Swapping side chains on a nanobody against an archaeal HEPN domain protein

The target is a HEPN domain-containing protein from Archaea: MVKIEILLREGKVSRIGELEKERYVNFFFHSYKDNLQHCRFIIQEFPRWSIISGYYAMHDITKLFLAKAYKIKIDVQVHSTTIKALRGLIDNKGIIKLLEAGHNEFIHMANDLAEAKRERTKTQYFTGSNYMKSEYRARAQKFLNNKVEPFIAKMDILLEAKR

The starting nanobody, numbered sequentially along its chain like the target, is: QVQLVESGGGLVQAGGSLRLSCAASGSRFSNGFIGWYRQAPGKERELVAAIDHKKSTLYADSVKGRFTISRDNAKNTVYLQMNSLKPEDTAVYYCNFMIEFPDPGFFGPASYWGKGTPVTVSS

All structures and outcomes here are computed rather than measured, with each swap judged by how it changes the predicted interface.

The first design makes the swap S56G in the binder's CDR2, and computed binding is essentially unchanged. Serine rests against the target's F46, whereas glycine only grazes it, so this small side chain seems to contribute little. The starting sequence remains the baseline.

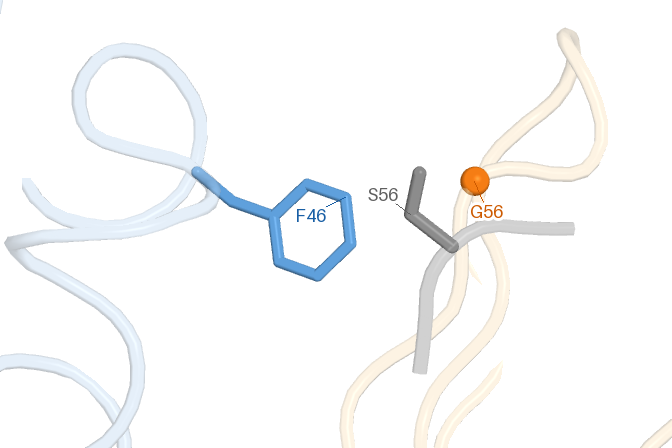
S56G is shown beside target F46, with the old side chain in gray, the new one in orange and target residues in blue. Here and below, any dashes link polar atoms that lie close in one sampled model; some don't hold up in repeat predictions, and the text doesn't count them.

D52E/L58T/F107M, spanning CDR2 and CDR3, underperforms in silico. The longer E52 adds a salt bridge to target R48 and a hydrogen bond to W49, but T58 keeps only F46 of the target's F41, I42 and F46. As the pose shifts, binder position 107 leaves the target's H79, H103, F106 and I107 for D75, V76 and V78. The new polar bonds may not repay the lost hydrophobic packing, and the baseline stays.

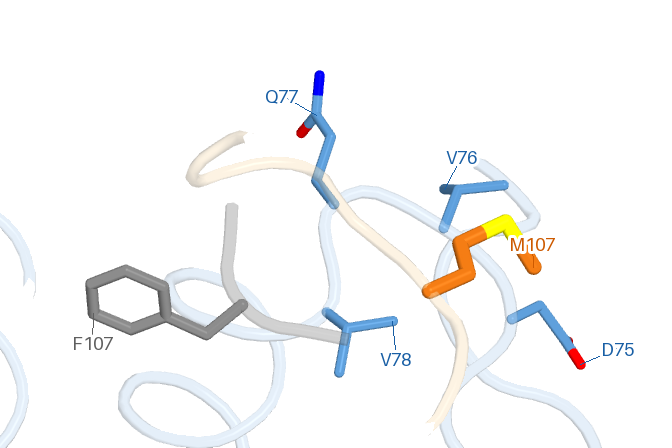
F107M is shown near target D75, V76, Q77 and V78, with the old binder laid onto the new pose.

Next comes F33Y/N96D/F101Y, in CDR1 and CDR3, whose predicted effect is negative. No reliable pose emerges. In the baseline, binder F33 lies against target H38, I42, F46 and W49, and binder F101 against R48, M109 and L113. Adding hydroxyls at these largely hydrophobic sites, or a charge near target H38 through D96, could be costly, but the causes cannot be separated. The swaps are dropped.

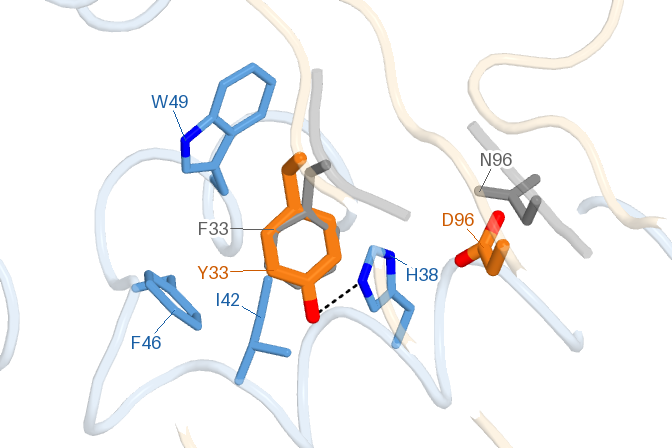
F33Y and N96D are shown with target H38, I42, F46 and W49.

With G32N in CDR1 and E100L/F101V/F107P in CDR3, computed binding goes up. The pose shifts, and binder position 100 trades a salt bridge with target R48 for packing against W49, I52, F106 and A110, a hydrophobic patch that suits leucine. The backbone of V101 hydrogen bonds to target Y56 and H79, while N32 and P107 make only glancing contact. Leucine is a plausible contributor, though it is not isolated. This becomes the baseline.

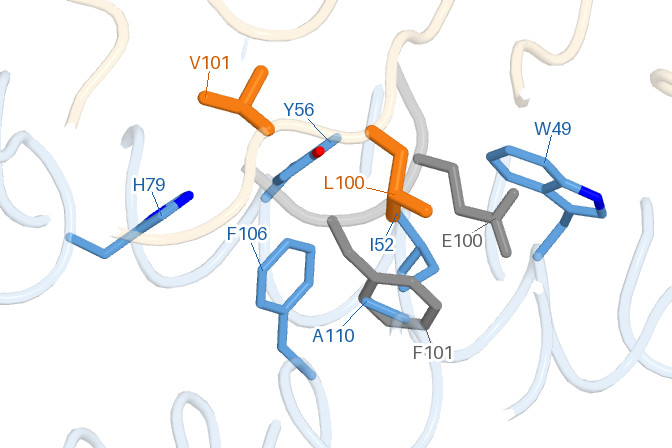
E100L and F101V are shown among target W49, I52, Y56, H79, F106 and A110, with the old binder laid onto the new pose.

The single CDR1 swap F33I outperforms that baseline in silico. Isoleucine keeps the target's F46 and W49 but gives up H38 and I42, so the gain does not come from touching more. A compact, beta-branched side chain may simply fit better against the aromatic rings. I33 is carried forward.

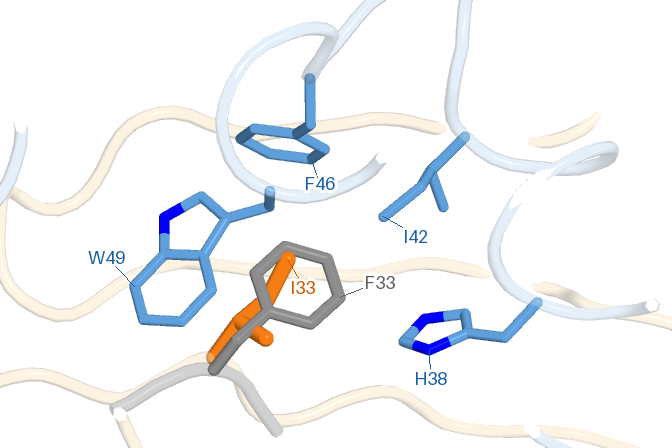
F33I is shown with target H38, I42, F46 and W49.

For P107W alone, in CDR3, the predicted effect is negative. Proline only brushes target D75, while tryptophan reaches Y24 and F28. That aromatic packing looks attractive, so the contacts do not explain the decline; losing proline's restraint on the loop in this pose is one possibility. The baseline is kept.

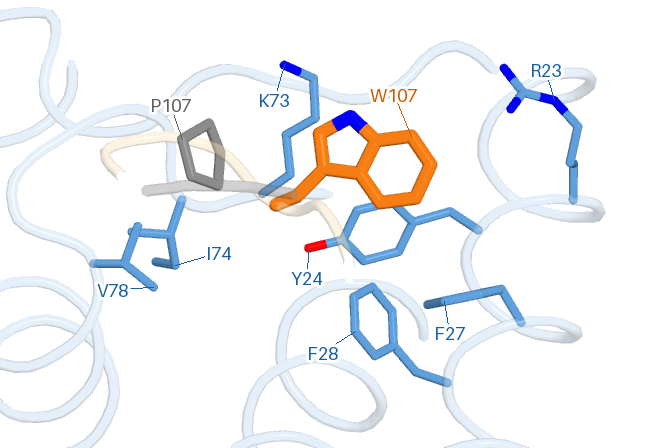
P107W is shown near target R23, Y24, F27, F28, K73, I74 and V78.

H53S/F106E/P107W, in CDR2 and CDR3, underperforms in silico. S53 has no persistent contact, and E106 and W107 merely skim target V78. Polar bonds appear elsewhere, including a salt bridge from binder R45 to target D34, but binder M98 leaves target H38 and V101 loses its backbone bond to target Y56. CDR3 appears less well seated, and none of the swaps is kept.

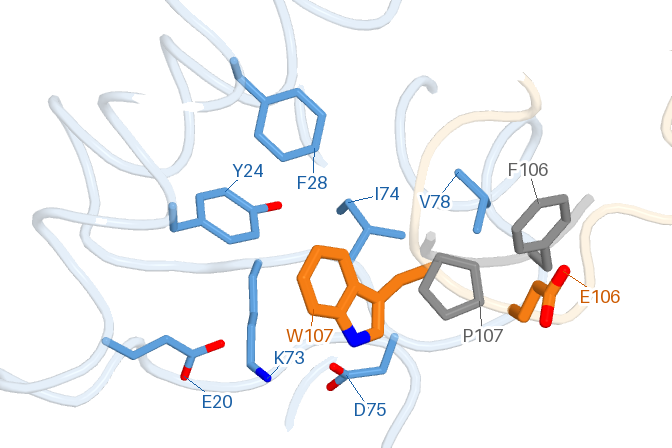
P107W and F106E are shown near target E20, Y24, F28, K73, I74, D75 and V78.

Computed binding goes down with the CDR3 swaps D103N/P107Y/S111Y. The tyrosines replace faint contacts: Y107 lies against target A110, A114 and R118 and hydrogen bonds to N111 and R118, while Y111 engages N35 and Y56. N103 makes no lasting contact. The pose shifts, however, pulling binder Y37 and M98 off target H38, and M98 off S53. Local gains may come at the expense of the wider fit, so the baseline holds.

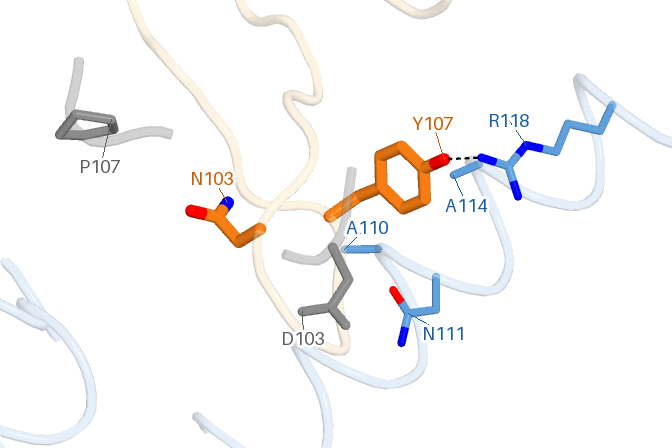
P107Y and D103N are shown with target A110, N111, A114 and R118, the old binder laid onto the new pose.

The design I51L/L58M/L100F/S111D, in CDR2 and CDR3, has a strongly negative predicted effect. It yields no trustworthy pose. Binder I51 and S111 had little contact to lose, but L58 covered target I42, E45 and F46, and L100 sat among W49, I52, F106 and A110. A rigid phenyl ring might crowd that patch, though any of the swaps could be responsible. All are discarded.

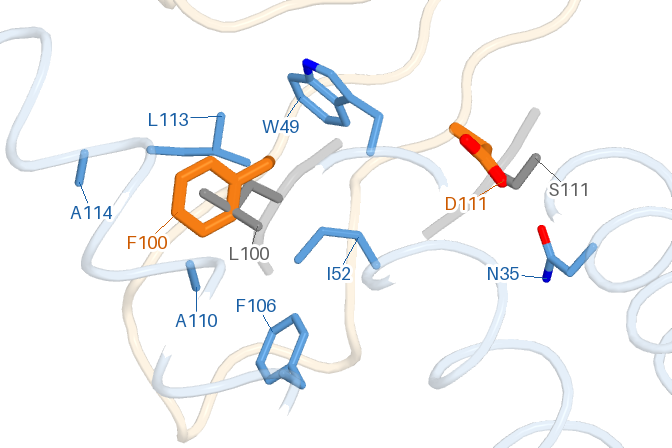
L100F and S111D are shown with target N35, W49, I52, F106, A110, L113 and A114.

S56G in CDR2 with P104G/F106E/P109L in CDR3 outperforms the baseline in silico. In a shifted pose, binder position 109 moves from target F27 to I52 and Y56, where leucine supplies hydrophobic packing and a backbone hydrogen bond to Y56. G104 gives up proline's contacts with target Q77 and V78, E106 meets target I107, and G56 stays marginal. Binder R45 also pairs with target D34. Removing the prolines may let CDR3 settle differently. The whole set joins the baseline.

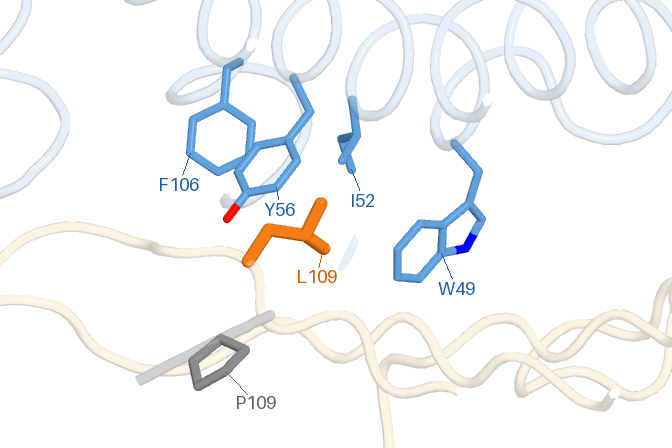
P109L is shown with target W49, I52, Y56 and F106, the old binder laid onto the new pose.

Computed binding falls sharply for N32L/L100E/P107Y, in CDR1 and CDR3. No dependable pose is found. Binder L100 was packed against target W49, I52, A110 and L113, where a carboxylate would probably be poorly accommodated. Tyrosine also replaces a proline resting on target I107 and A110, so glutamate cannot take all the blame. The baseline is unchanged.

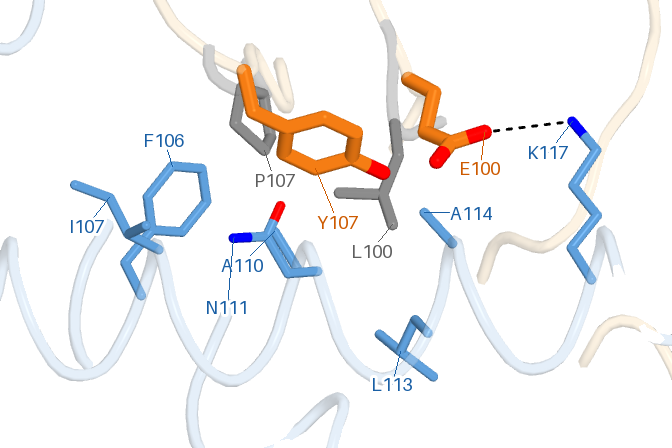
P107Y and L100E are shown with target F106, I107, A110, N111, L113, A114 and K117.

N32W/K54D/G108V, one swap in each CDR, has a positive predicted effect. Binder K54 sat against target R120 and close to R48, placing like charges together. Aspartate removes that repulsion and forms a salt bridge with R120. W32 and V108 touch the target only lightly, and the backbone of binder P107 gains a bond to target H79. Charge reversal is the clearest explanation, though untested alone. This design is the new baseline.

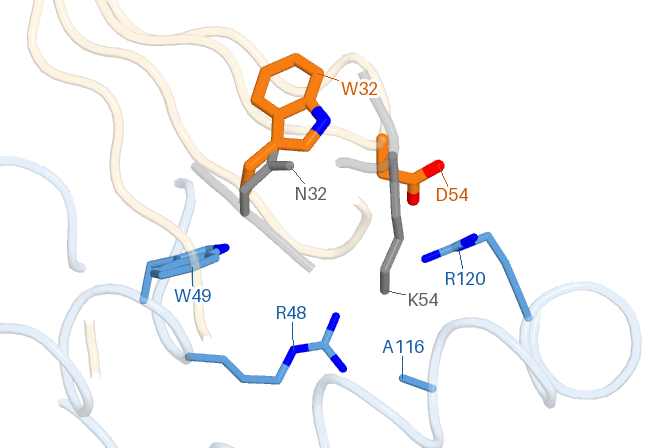
K54D and N32W are shown with target R48, W49, A116 and R120.

A50G/D52W/G56S in CDR2 with L109E in CDR3 underperforms heavily in silico. The binder has no convincing pose. Glutamate puts a charge where leucine packed on target I52 and Y56, and tryptophan adds considerable bulk where aspartate met target F46. Either could be disruptive, while the old A50 and G56 hardly touched the target. Nothing is carried forward.

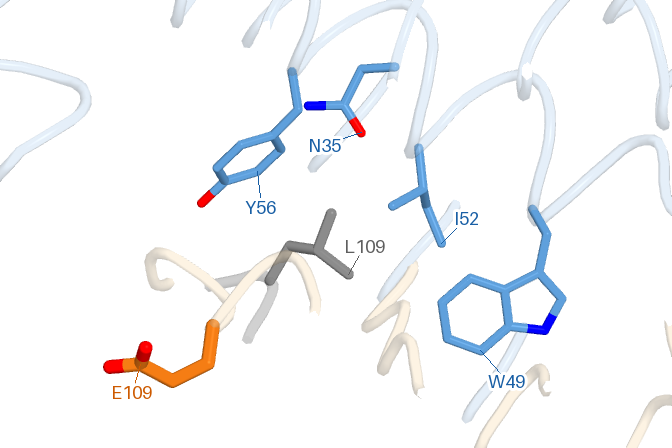
L109E is shown with target N35, W49, I52 and Y56, the variant laid onto the earlier design's pose.

With W32L/I33L in CDR1 and L109W in CDR3, computed binding drops steeply. L32 remains peripheral, L33 loses the contact that I33 makes with target H38 in this baseline, and W109 keeps target I52 and Y56 while adding W49. Meanwhile the framework's R45, L47 and A60 lose interactions with target D34, Q37 and F41. Altered side-chain shapes may be prying the framework away, and the baseline stands.

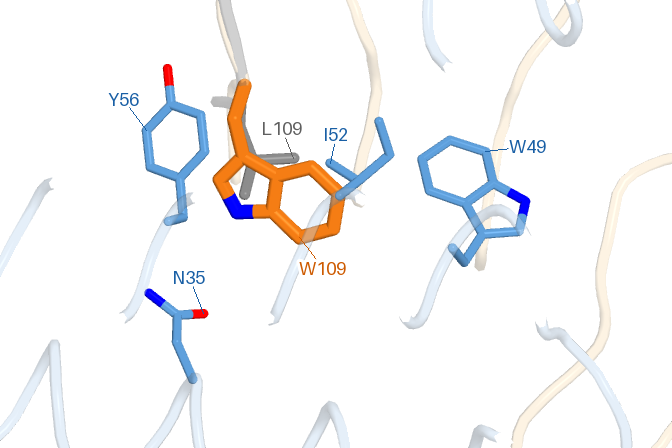
L109W is shown with target N35, W49, I52 and Y56.

The predicted effect of N31I/L58T/P107W, again one swap per CDR, is positive. I31 extends asparagine's contact with target L113 to W49 and A114, a good match for a nonpolar side chain. T58 gives up target I42 but keeps F41, E45 and F46. W107 retains the backbone bond to target H79, packs on F106, A110 and A114, and hydrogen bonds to N111. It faces a different surface than in the earlier P107W designs, suggesting that its value depends on the loop's placement. All these swaps enter the baseline.

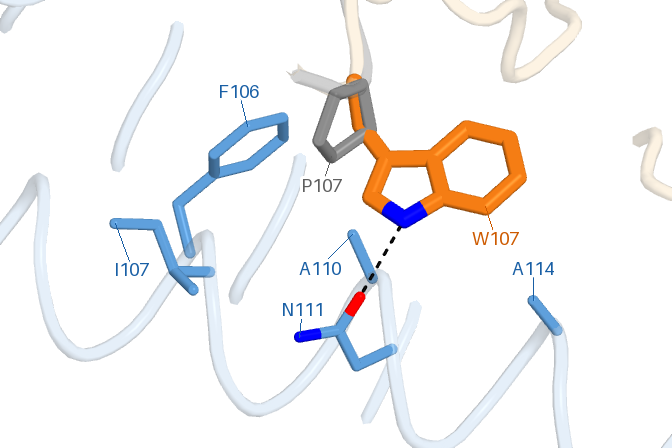
P107W is shown with target F106, I107, A110, N111 and A114.

S30Q/G56W/L100M, spread across the CDRs, underperforms by a wide margin in silico. Q30, like serine, scarcely reaches target K117. W56 now leans on target F46, and M100 adds I52 to leucine's contacts. Yet framework R45 and L47 lose their backbone bonds to target Q37, and L47 leaves H38. The added bulk or length may unseat the framework, and the swaps are set aside.

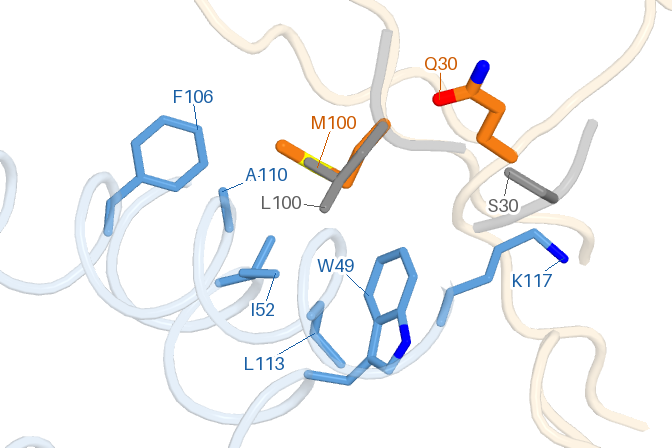
L100M and S30Q are shown with target W49, I52, F106, A110, L113 and K117.

For D54E/T58M in CDR2 with L100Y in CDR3, computed binding goes far down. E54 preserves the salt bridge to target R120, M58 adds I42, and Y100 adds I52, L113 and a hydrogen bond to the backbone of A110. However, binder I33 and M98 come off target H38, and L47 loses its bond to Q37. Larger side chains again may disturb the fit elsewhere. The baseline is retained.

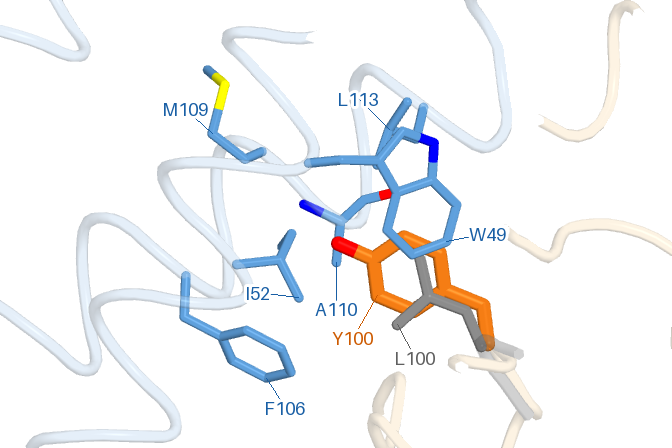
L100Y is shown with target W49, I52, F106, M109, A110 and L113.

Y59T, in CDR2, leaves computed binding about level. Tyrosine and threonine both make only slight contact with target F41, so this position appears to matter little to the interface. The baseline keeps its tyrosine.

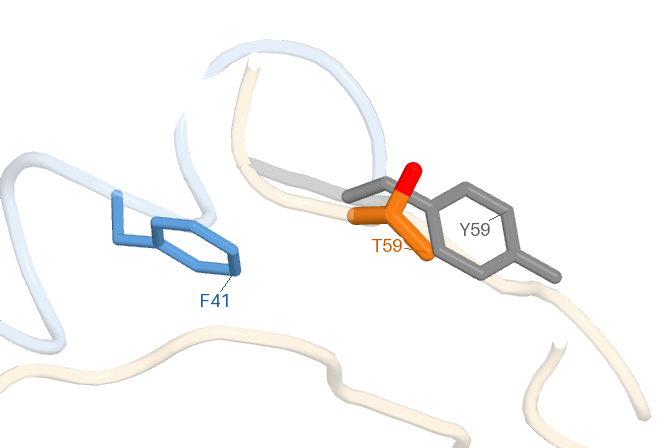
Y59T is shown near target F41.

The best design overall is the baseline established by N31I/L58T/P107W, which has a confidently predicted interface and far outperforms the start in silico. Relative to the start, it carries N31I/G32W/F33I/K54D/S56G/L58T/E100L/F101V/P104G/F106E/F107W/G108V/P109L.

Its sequence is: QVQLVESGGGLVQAGGSLRLSCAASGSRFSIWIIGWYRQAPGKERELVAAIDHDKGTTYADSVKGRFTISRDNAKNTVYLQMNSLKPEDTAVYYCNFMILVPDGGEWVLASYWGKGTPVTVSS

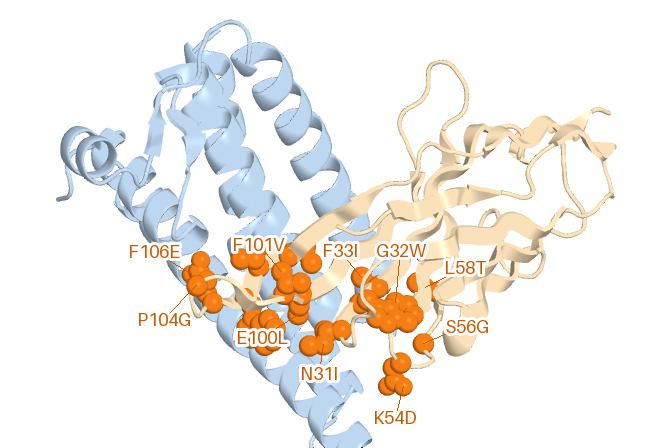
The final complex is shown with the target in pale blue, the binder in pale orange and side chains that differ from the start as orange spheres.

Against this target, the predictions favor moderately sized aliphatic side chains on the hydrophobic, largely helical surface. Binder I31 covers target W49, L113 and A114; I33 covers H38, F46 and W49; L100 covers W49, F106 and A110; and L109 covers I52 and Y56. Of these, only isoleucine at 33 is supported by a swap made alone. Tryptophan at binder position 107 is favored in the setting where it lies along target F106, A110 and A114 and bonds to N111.

The predictions also favor an acidic residue at binder position 54, facing target R120, and an undisturbed framework, with R45 paired to target D34 and L47 and A60 against the stretch from Q37 to F41. Position 56 accepts serine or glycine, and 59 tyrosine or threonine. They argue against a positive charge at 54 and against charge or extra bulk at 100 and 109, although that evidence comes from combined swaps. Above all, they disfavor adding local contacts at the cost of the binder's seating around target Q37 and H38.